A lysine on a loop of the target, a PIN domain-containing protein, is met by both the heavy-chain and light-chain CDR3 loops of the antibody Fv reviewed here. The rest of the site combines a leucine-rich hydrophobic patch with acidic and basic side chains. All structures and outcomes below are computed predictions, unverified by measurement.

Target sequence: MLDTHTFIWYSEGLPNLPNPIRIAIEDADQAYVSIVSLWEIAIKVSLGKLALQADYTTLESGLLSARLTLLPISFDDTVGVISLPSHHRDPFDRILVAQAINLNCPLVSRDSILDAYPVQRSWV

Starting design: VH: EVQLVQSGAEVKKPGSSVKVSCKASGGSFRHYHISWVRQAPGQGLEWMGGIAPTTGKWNYAQKFQGRVTITADESTSTAYMELSSLRSEDTAVYYCARRDTFEEVIDSWGQGTLVTVSS VL: NFMLTQPHSVSESPGKTVTISCTRSSGSIGYSDVYWYQQRPGSAPTTVIYRNDERFSGVPDRFSGSIDSSSNSASLTISGLKTEDEADYYCQSYSRSTGEDVFGGGTKLTVL

Numbering is sequential along each chain. Binder residues are marked heavy-chain or light-chain, and unmarked numbered residues are the target's. Each mutant is made from the running best, initially the starting design, and edits carry forward only where stated.

The first mutant changes light-chain Ser28 to Pro and light-chain Arg96 to Tyr. The CDR-L1 serine rests against target Arg89, while the CDR-L3 arginine forms salt bridges with Glu40 and Asp90, touches Phe92 and sits near the like charge of Lys44. The short version for this pair: likely much worse binding. The model cannot place the mutant reliably, so contacts cannot show which edit is responsible.

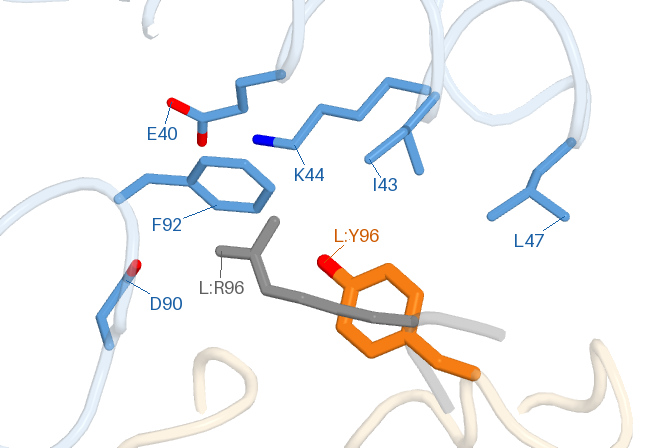
Light-chain Arg96 to Tyr, with the old side chain gray, the new one orange, and target residues including Glu40, Asp90 and Phe92 blue. Only one of the repeated predictions is pictured each time, with dashes for its possible hydrogen bonds; the text counts only contacts that most of the models share.

Next come heavy-chain Arg99 to Glu and light-chain Arg96 to Trp. The former arginine, in CDR-H3, lies against Lys49 despite their shared charge and hydrogen-bonds to its backbone; the latter pairs with Glu40 and Asp90. When introduced into this binder, the edits are predicted to impair binding. No dependable complex emerges to explain why.

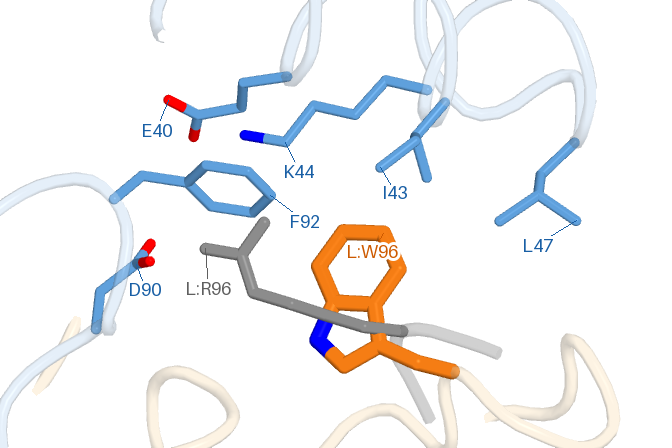
Light-chain Arg96 to Trp, with target Glu40, Lys44, Asp90 and Phe92.

Consider light-chain Ser28 to Asp with light-chain Asp101 to Ile. The serine touches Arg89, and the CDR-L3 aspartate forms a salt bridge with Lys49. Relative to the running best, predicted affinity is greatly lowered. An acid beside Arg89 might look attractive, but the mutant's placement is too uncertain to show any such pairing.

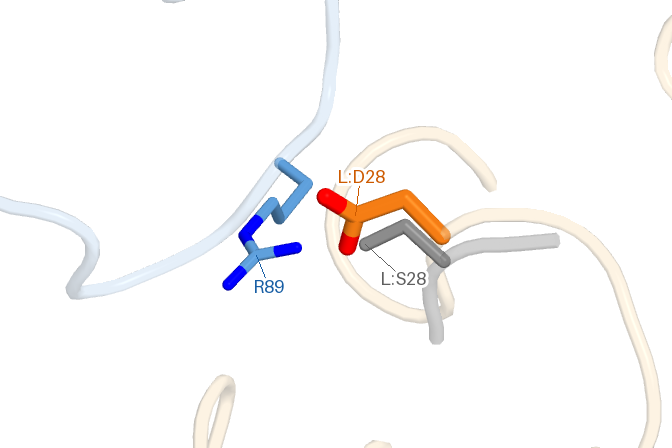
Light-chain Ser28 to Asp, laid onto the earlier design's pose beside target Arg89.

Light-chain Tyr31 to Glu is paired with light-chain Asp53 to Arg. The CDR-L1 tyrosine grazes Arg89 and Pro91, and the CDR-L2 aspartate sits near the similarly charged Asp111. The short version: likely no real change in binding. The arginine settles against Ile113, the glutamate finds no lasting partner, and heavy-chain Phe102 loses touch with Leu52. Small gains and losses may cancel.

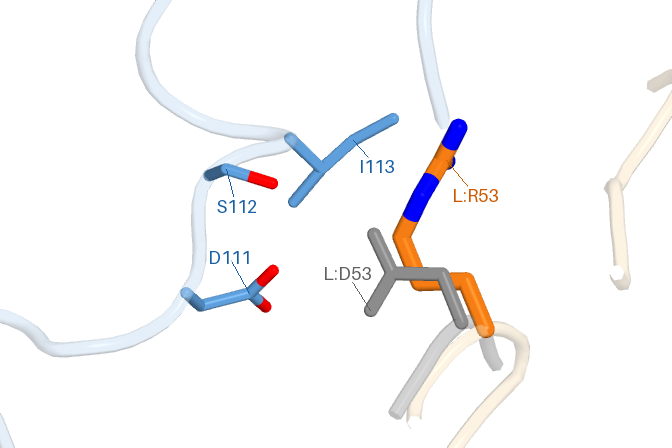
Light-chain Asp53 to Arg, with target Asp111, Ser112 and Ile113.

Within CDR-L1, light-chain Ser28 to Gly and light-chain Tyr31 to His both alter neighbors of Arg89. In this binder, they are predicted to impair binding severely, and no reliable pose results. The serine has now been replaced in three poorly ranked mutants, suggesting that it supports the loop's shape or fit, though it is never edited alone.

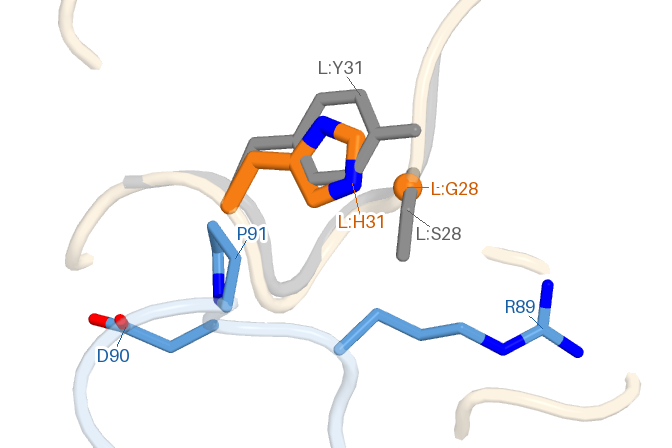
Light-chain Tyr31 to His and Ser28 to Gly, laid onto the earlier design's pose near target Arg89, Asp90 and Pro91.

Take heavy-chain Thr101 to Trp with light-chain Tyr50 to Asp. The CDR-H3 threonine fits against Lys49 and Leu50 and hydrogen-bonds to the Ala51 backbone, while the framework tyrosine only brushes Arg110. Against the running best, computed affinity falls sharply. The bound arrangement is unresolved, but tryptophan plausibly crowds a spot suited to a small hydroxyl-bearing residue.

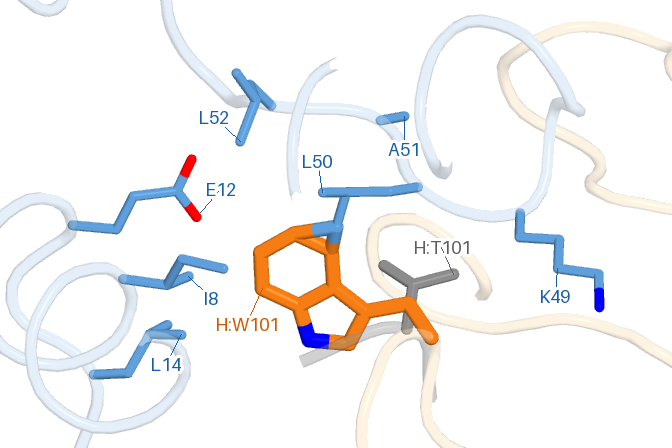
Heavy-chain Thr101 to Trp, with target residues including Lys49, Leu50 and Ala51.

Heavy-chain Thr101 to Gln replaces the same threonine, alongside light-chain Gly99 to Phe in CDR-L3, where the glycine's backbone hydrogen-bonds to Lys49. In short: likely much worse binding. The model offers no trustworthy pose. Both edits add bulk around the Lys49 loop, and either could spoil the fit.

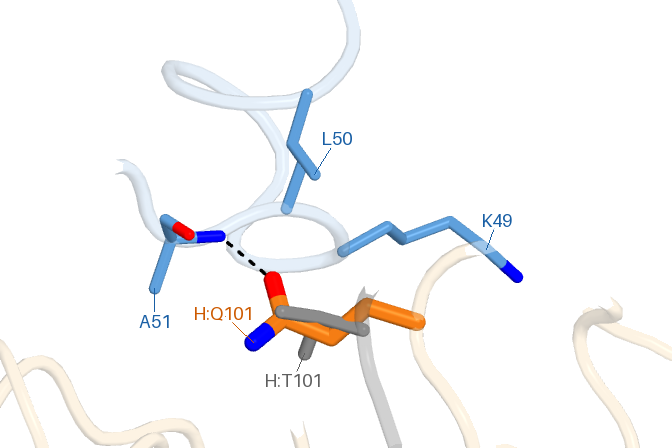
Heavy-chain Thr101 to Gln, with target Lys49, Leu50 and Ala51.

Another mutant combines heavy-chain Phe102 to Tyr with light-chain Tyr31 to Ser. The CDR-H3 phenylalanine nestles among Ile8, Glu12, Leu14, Leu50, Ala51 and Leu52, its backbone hydrogen-bonded to Trp9; the light-chain tyrosine skims Arg89 and Pro91. Introduced together, the edits are predicted to improve binding, and both carry forward. The new ring stays against Ile8 and Leu14, the Trp9 bond holds, and a hydrogen bond to Glu12 appears. The serine scarcely reaches Arg89, and light-chain Asp33 is no longer close to Asp90. The added hydrogen bond or the eased repulsion could account for the gain.

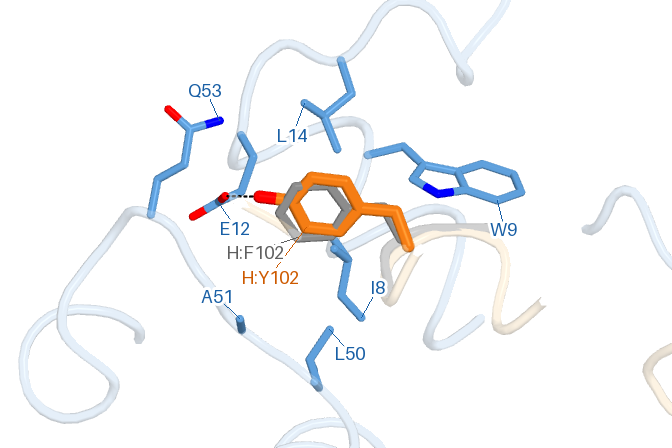
Heavy-chain Phe102 to Tyr, with target residues including Ile8, Trp9, Glu12 and Leu14.

Consider heavy-chain Glu104 to Asp with light-chain Tyr94 to Arg. The CDR-H3 glutamate hydrogen-bonds to His5 and forms a salt bridge with Lys44, and the CDR-L3 tyrosine leans on Lys49. Predicted affinity drops far below that of the running best, with no credible pose. The shorter acid may fall short of its partners, or the target's lysines may repel the arginine.

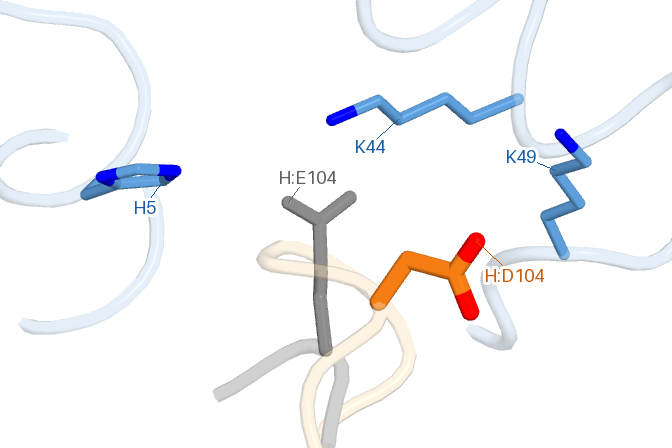
Heavy-chain Glu104 to Asp, with target His5, Lys44 and Lys49.

Light-chain Tyr94 to Trp changes only that ring beside Lys49. The short version for this edit: likely better binding, and it is kept. The tryptophan lies against Lys44. Its larger face probably covers the hydrocarbon part of the lysine without adding positive charge.

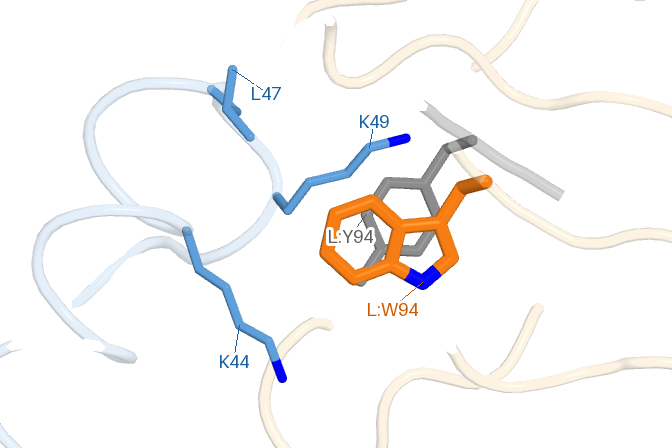
Light-chain Tyr94 to Trp, with target Lys44, Leu47 and Lys49.

Light-chain Gly30 to Thr adds a side chain where the CDR-L1 backbone hydrogen-bonds to the backbone of Asp90. When introduced here, it is predicted to impair binding. The threonine touches His88 and Arg89 and bonds to the Arg89 backbone, but the Asp90 bond is gone. Glycine may permit a close approach worth more than the new contacts.

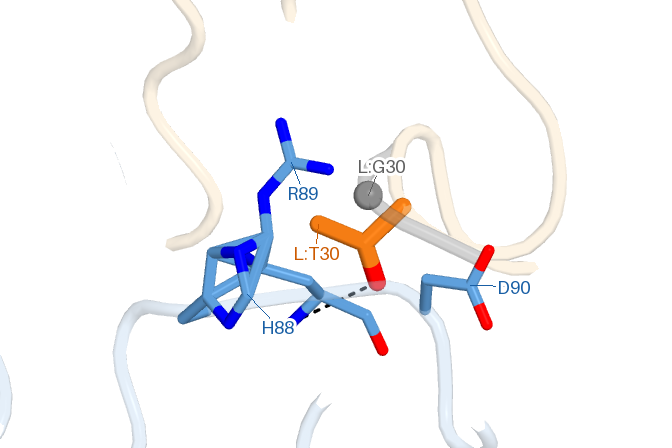
Light-chain Gly30 to Thr, with target His88, Arg89 and Asp90.

Now consider heavy-chain Arg99 to Glu and light-chain Arg96 to Trp in the current background. The former arginine still lies against Lys49, and the latter still pairs with Glu40 and Asp90 and touches Phe92. Relative to the running best, predicted affinity is raised, and both edits carry forward.

The tryptophan packs against Ile43, Lys44 and Phe92, while the glutamate makes no stable contact. Heavy-chain Arg30 gains packing with Gln53, and heavy-chain Tyr102 reaches Leu52 but loses its Glu12 hydrogen bond. Nonpolar packing and less positive charge near Lys49 may outweigh the lost salt bridges. This same pair ranks worse in the starting design, so its value appears to depend on the intervening edits, perhaps the nearby light-chain Trp94.

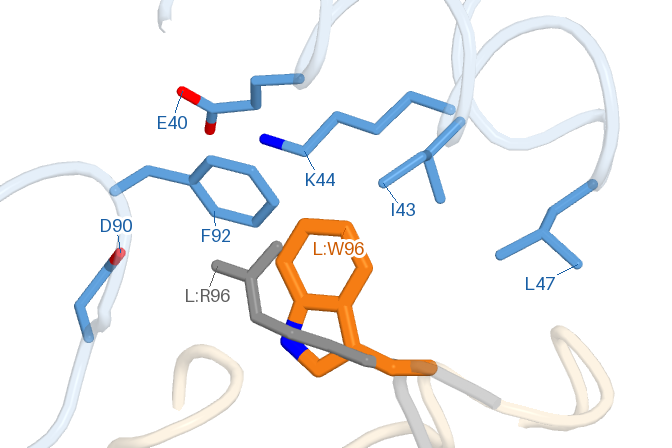
Light-chain Arg96 to Trp, with target residues including Ile43, Lys44 and Phe92.

Heavy-chain His33 to Ser and light-chain Ile29 to Thr alter CDR1 residues that just graze Gly48 and Arg89, respectively. In short: likely better binding, and both are kept. Neither new residue holds a target contact, but heavy-chain Thr55 now meets Ala51, light-chain Ile67 meets Ile113, and light-chain Ser69 meets His88. The smaller side chains may let the surrounding surface settle closer.

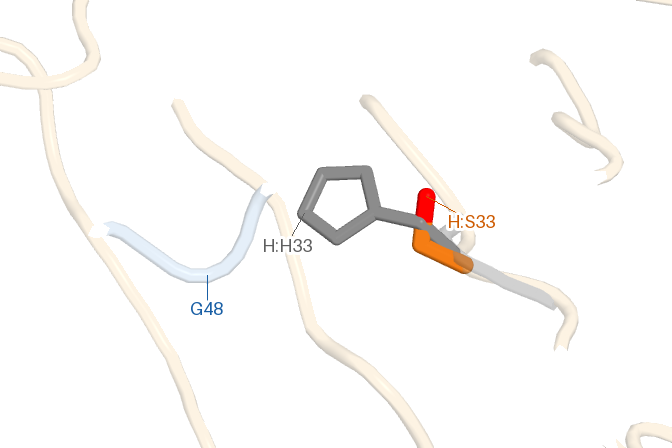
Heavy-chain His33 to Ser, with target Gly48.

Light-chain Arg51 to Tyr replaces a CDR-L2 residue that rests on His5 near the like charge of Arg110. In this binder, the edit is expected to weaken binding. The tyrosine hydrogen-bonds to His5 and touches both it and Asp111, while light-chain Ser69 loses its backbone bond to Arg89. That loss may contribute, since the local contacts do not explain the decline.

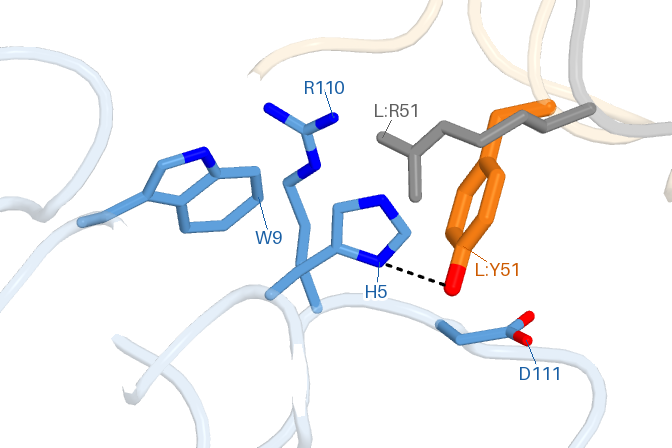
Light-chain Arg51 to Tyr, with target His5, Trp9, Arg110 and Asp111.

Take light-chain Asp101 to Thr, at the aspartate that forms a salt bridge with Lys49. Relative to the running best, modelled affinity is about the same. Threonine hydrogen-bonds to the same lysine, suggesting that a neutral polar partner suffices. The aspartate stays.

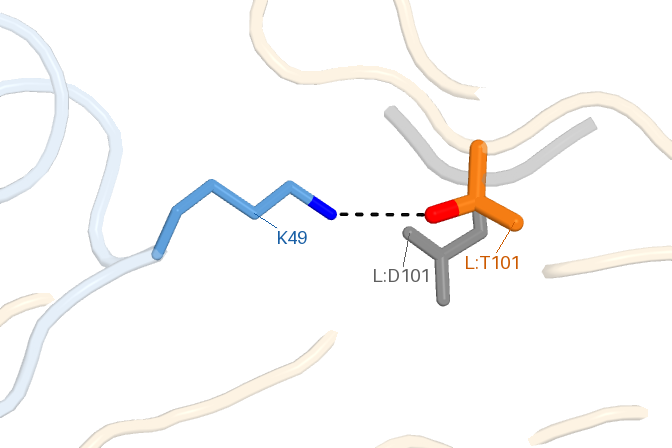
Light-chain Asp101 to Thr, with target Lys49.

Heavy-chain Glu104 to Leu comes with light-chain Tyr50 to Val. The glutamate engages His5 and Lys44, and the tyrosine hardly reaches Arg110. The short version: likely much worse binding. Leucine only brushes Lys44 and Lys49, and valine has no consistent partner. Heavy-chain Tyr102 also loses its Trp9 bond, and heavy-chain Thr55 leaves Ala51. Losing the glutamate's polar contacts is the likeliest cause, though the edits are not separated.

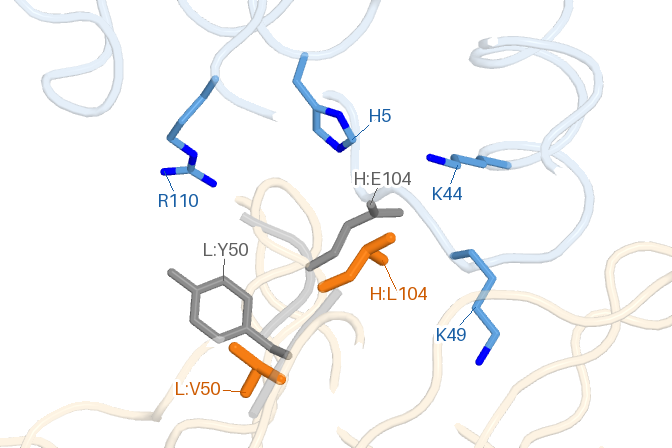
Heavy-chain Glu104 to Leu and light-chain Tyr50 to Val, with target His5, Lys44, Lys49 and Arg110.

Heavy-chain His31 to Gln is paired with heavy-chain Glu103 to Met. The CDR-H1 histidine by now only skims Ala51 and Gln53, while the CDR-H3 glutamate hydrogen-bonds to Asn16 and forms a salt bridge with Arg110. When introduced, the edits have little predicted effect on binding and are not kept. The glutamine remains peripheral, and the methionine lies against Trp9 and Asn16, perhaps making up for the lost polar bonds.

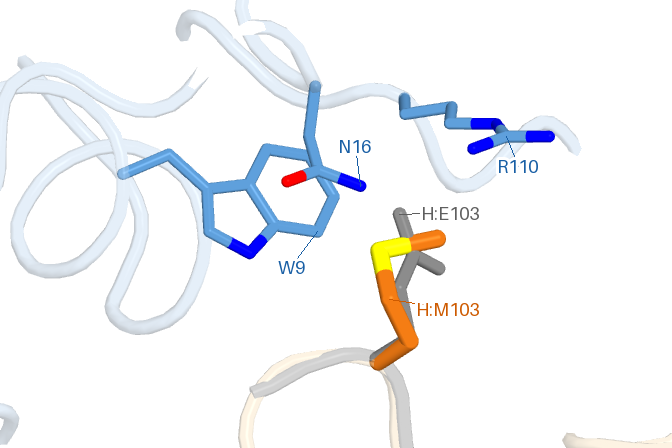
Heavy-chain Glu103 to Met, with target Trp9, Asn16 and Arg110.

The best design overall carries heavy-chain His33 to Ser, Arg99 to Glu and Phe102 to Tyr, with light-chain Ile29 to Thr, Tyr31 to Ser, Tyr94 to Trp and Arg96 to Trp. Its predicted binding is far better than the starting design's, and its interface is modelled with confidence.

Final design: VH: EVQLVQSGAEVKKPGSSVKVSCKASGGSFRHYSISWVRQAPGQGLEWMGGIAPTTGKWNYAQKFQGRVTITADESTSTAYMELSSLRSEDTAVYYCAREDTYEEVIDSWGQGTLVTVSS VL: NFMLTQPHSVSESPGKTVTISCTRSSGSTGSSDVYWYQQRPGSAPTTVIYRNDERFSGVPDRFSGSIDSSSNSASLTISGLKTEDEADYYCQSWSWSTGEDVFGGGTKLTVL

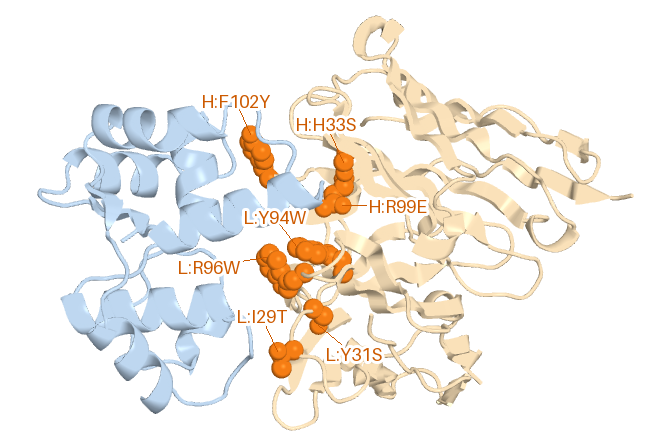
The whole final complex, with the target pale blue, the binder pale orange, and side chains that differ from the start as orange spheres.

Against this target, the predictions favor an interface carried by both CDR3 loops. Heavy-chain Tyr102 puts an aromatic ring on the patch of Ile8, Leu14, Leu50 and Leu52, and in the final model hydrogen-bonds to the Gln53 backbone. Beside it, small, polar heavy-chain Thr101 fits the Lys49 loop, and the long acid heavy-chain Glu104 reaches His5 and Lys44. Light-chain Trp94, the only gain isolated by a single edit, covers Lys44 and Lys49. Light-chain Trp96 extends that aromatic surface to Ile43 and Phe92, though it is favored only in the later background and alongside heavy-chain Glu99. Light-chain position 101 can meet Lys49 with either aspartate or threonine, and heavy-chain position 103 appears to tolerate methionine.

At the rim, the predictions favor small residues at heavy-chain 33 and light-chain 29, and keeping light-chain Gly30 and light-chain Arg51. On the weaker evidence of paired edits, they argue against replacing light-chain Ser28, adding bulk at heavy-chain 101 or light-chain 99, shortening or removing the acid at heavy-chain 104, and placing a positive charge among the target's lysines at light-chain 94.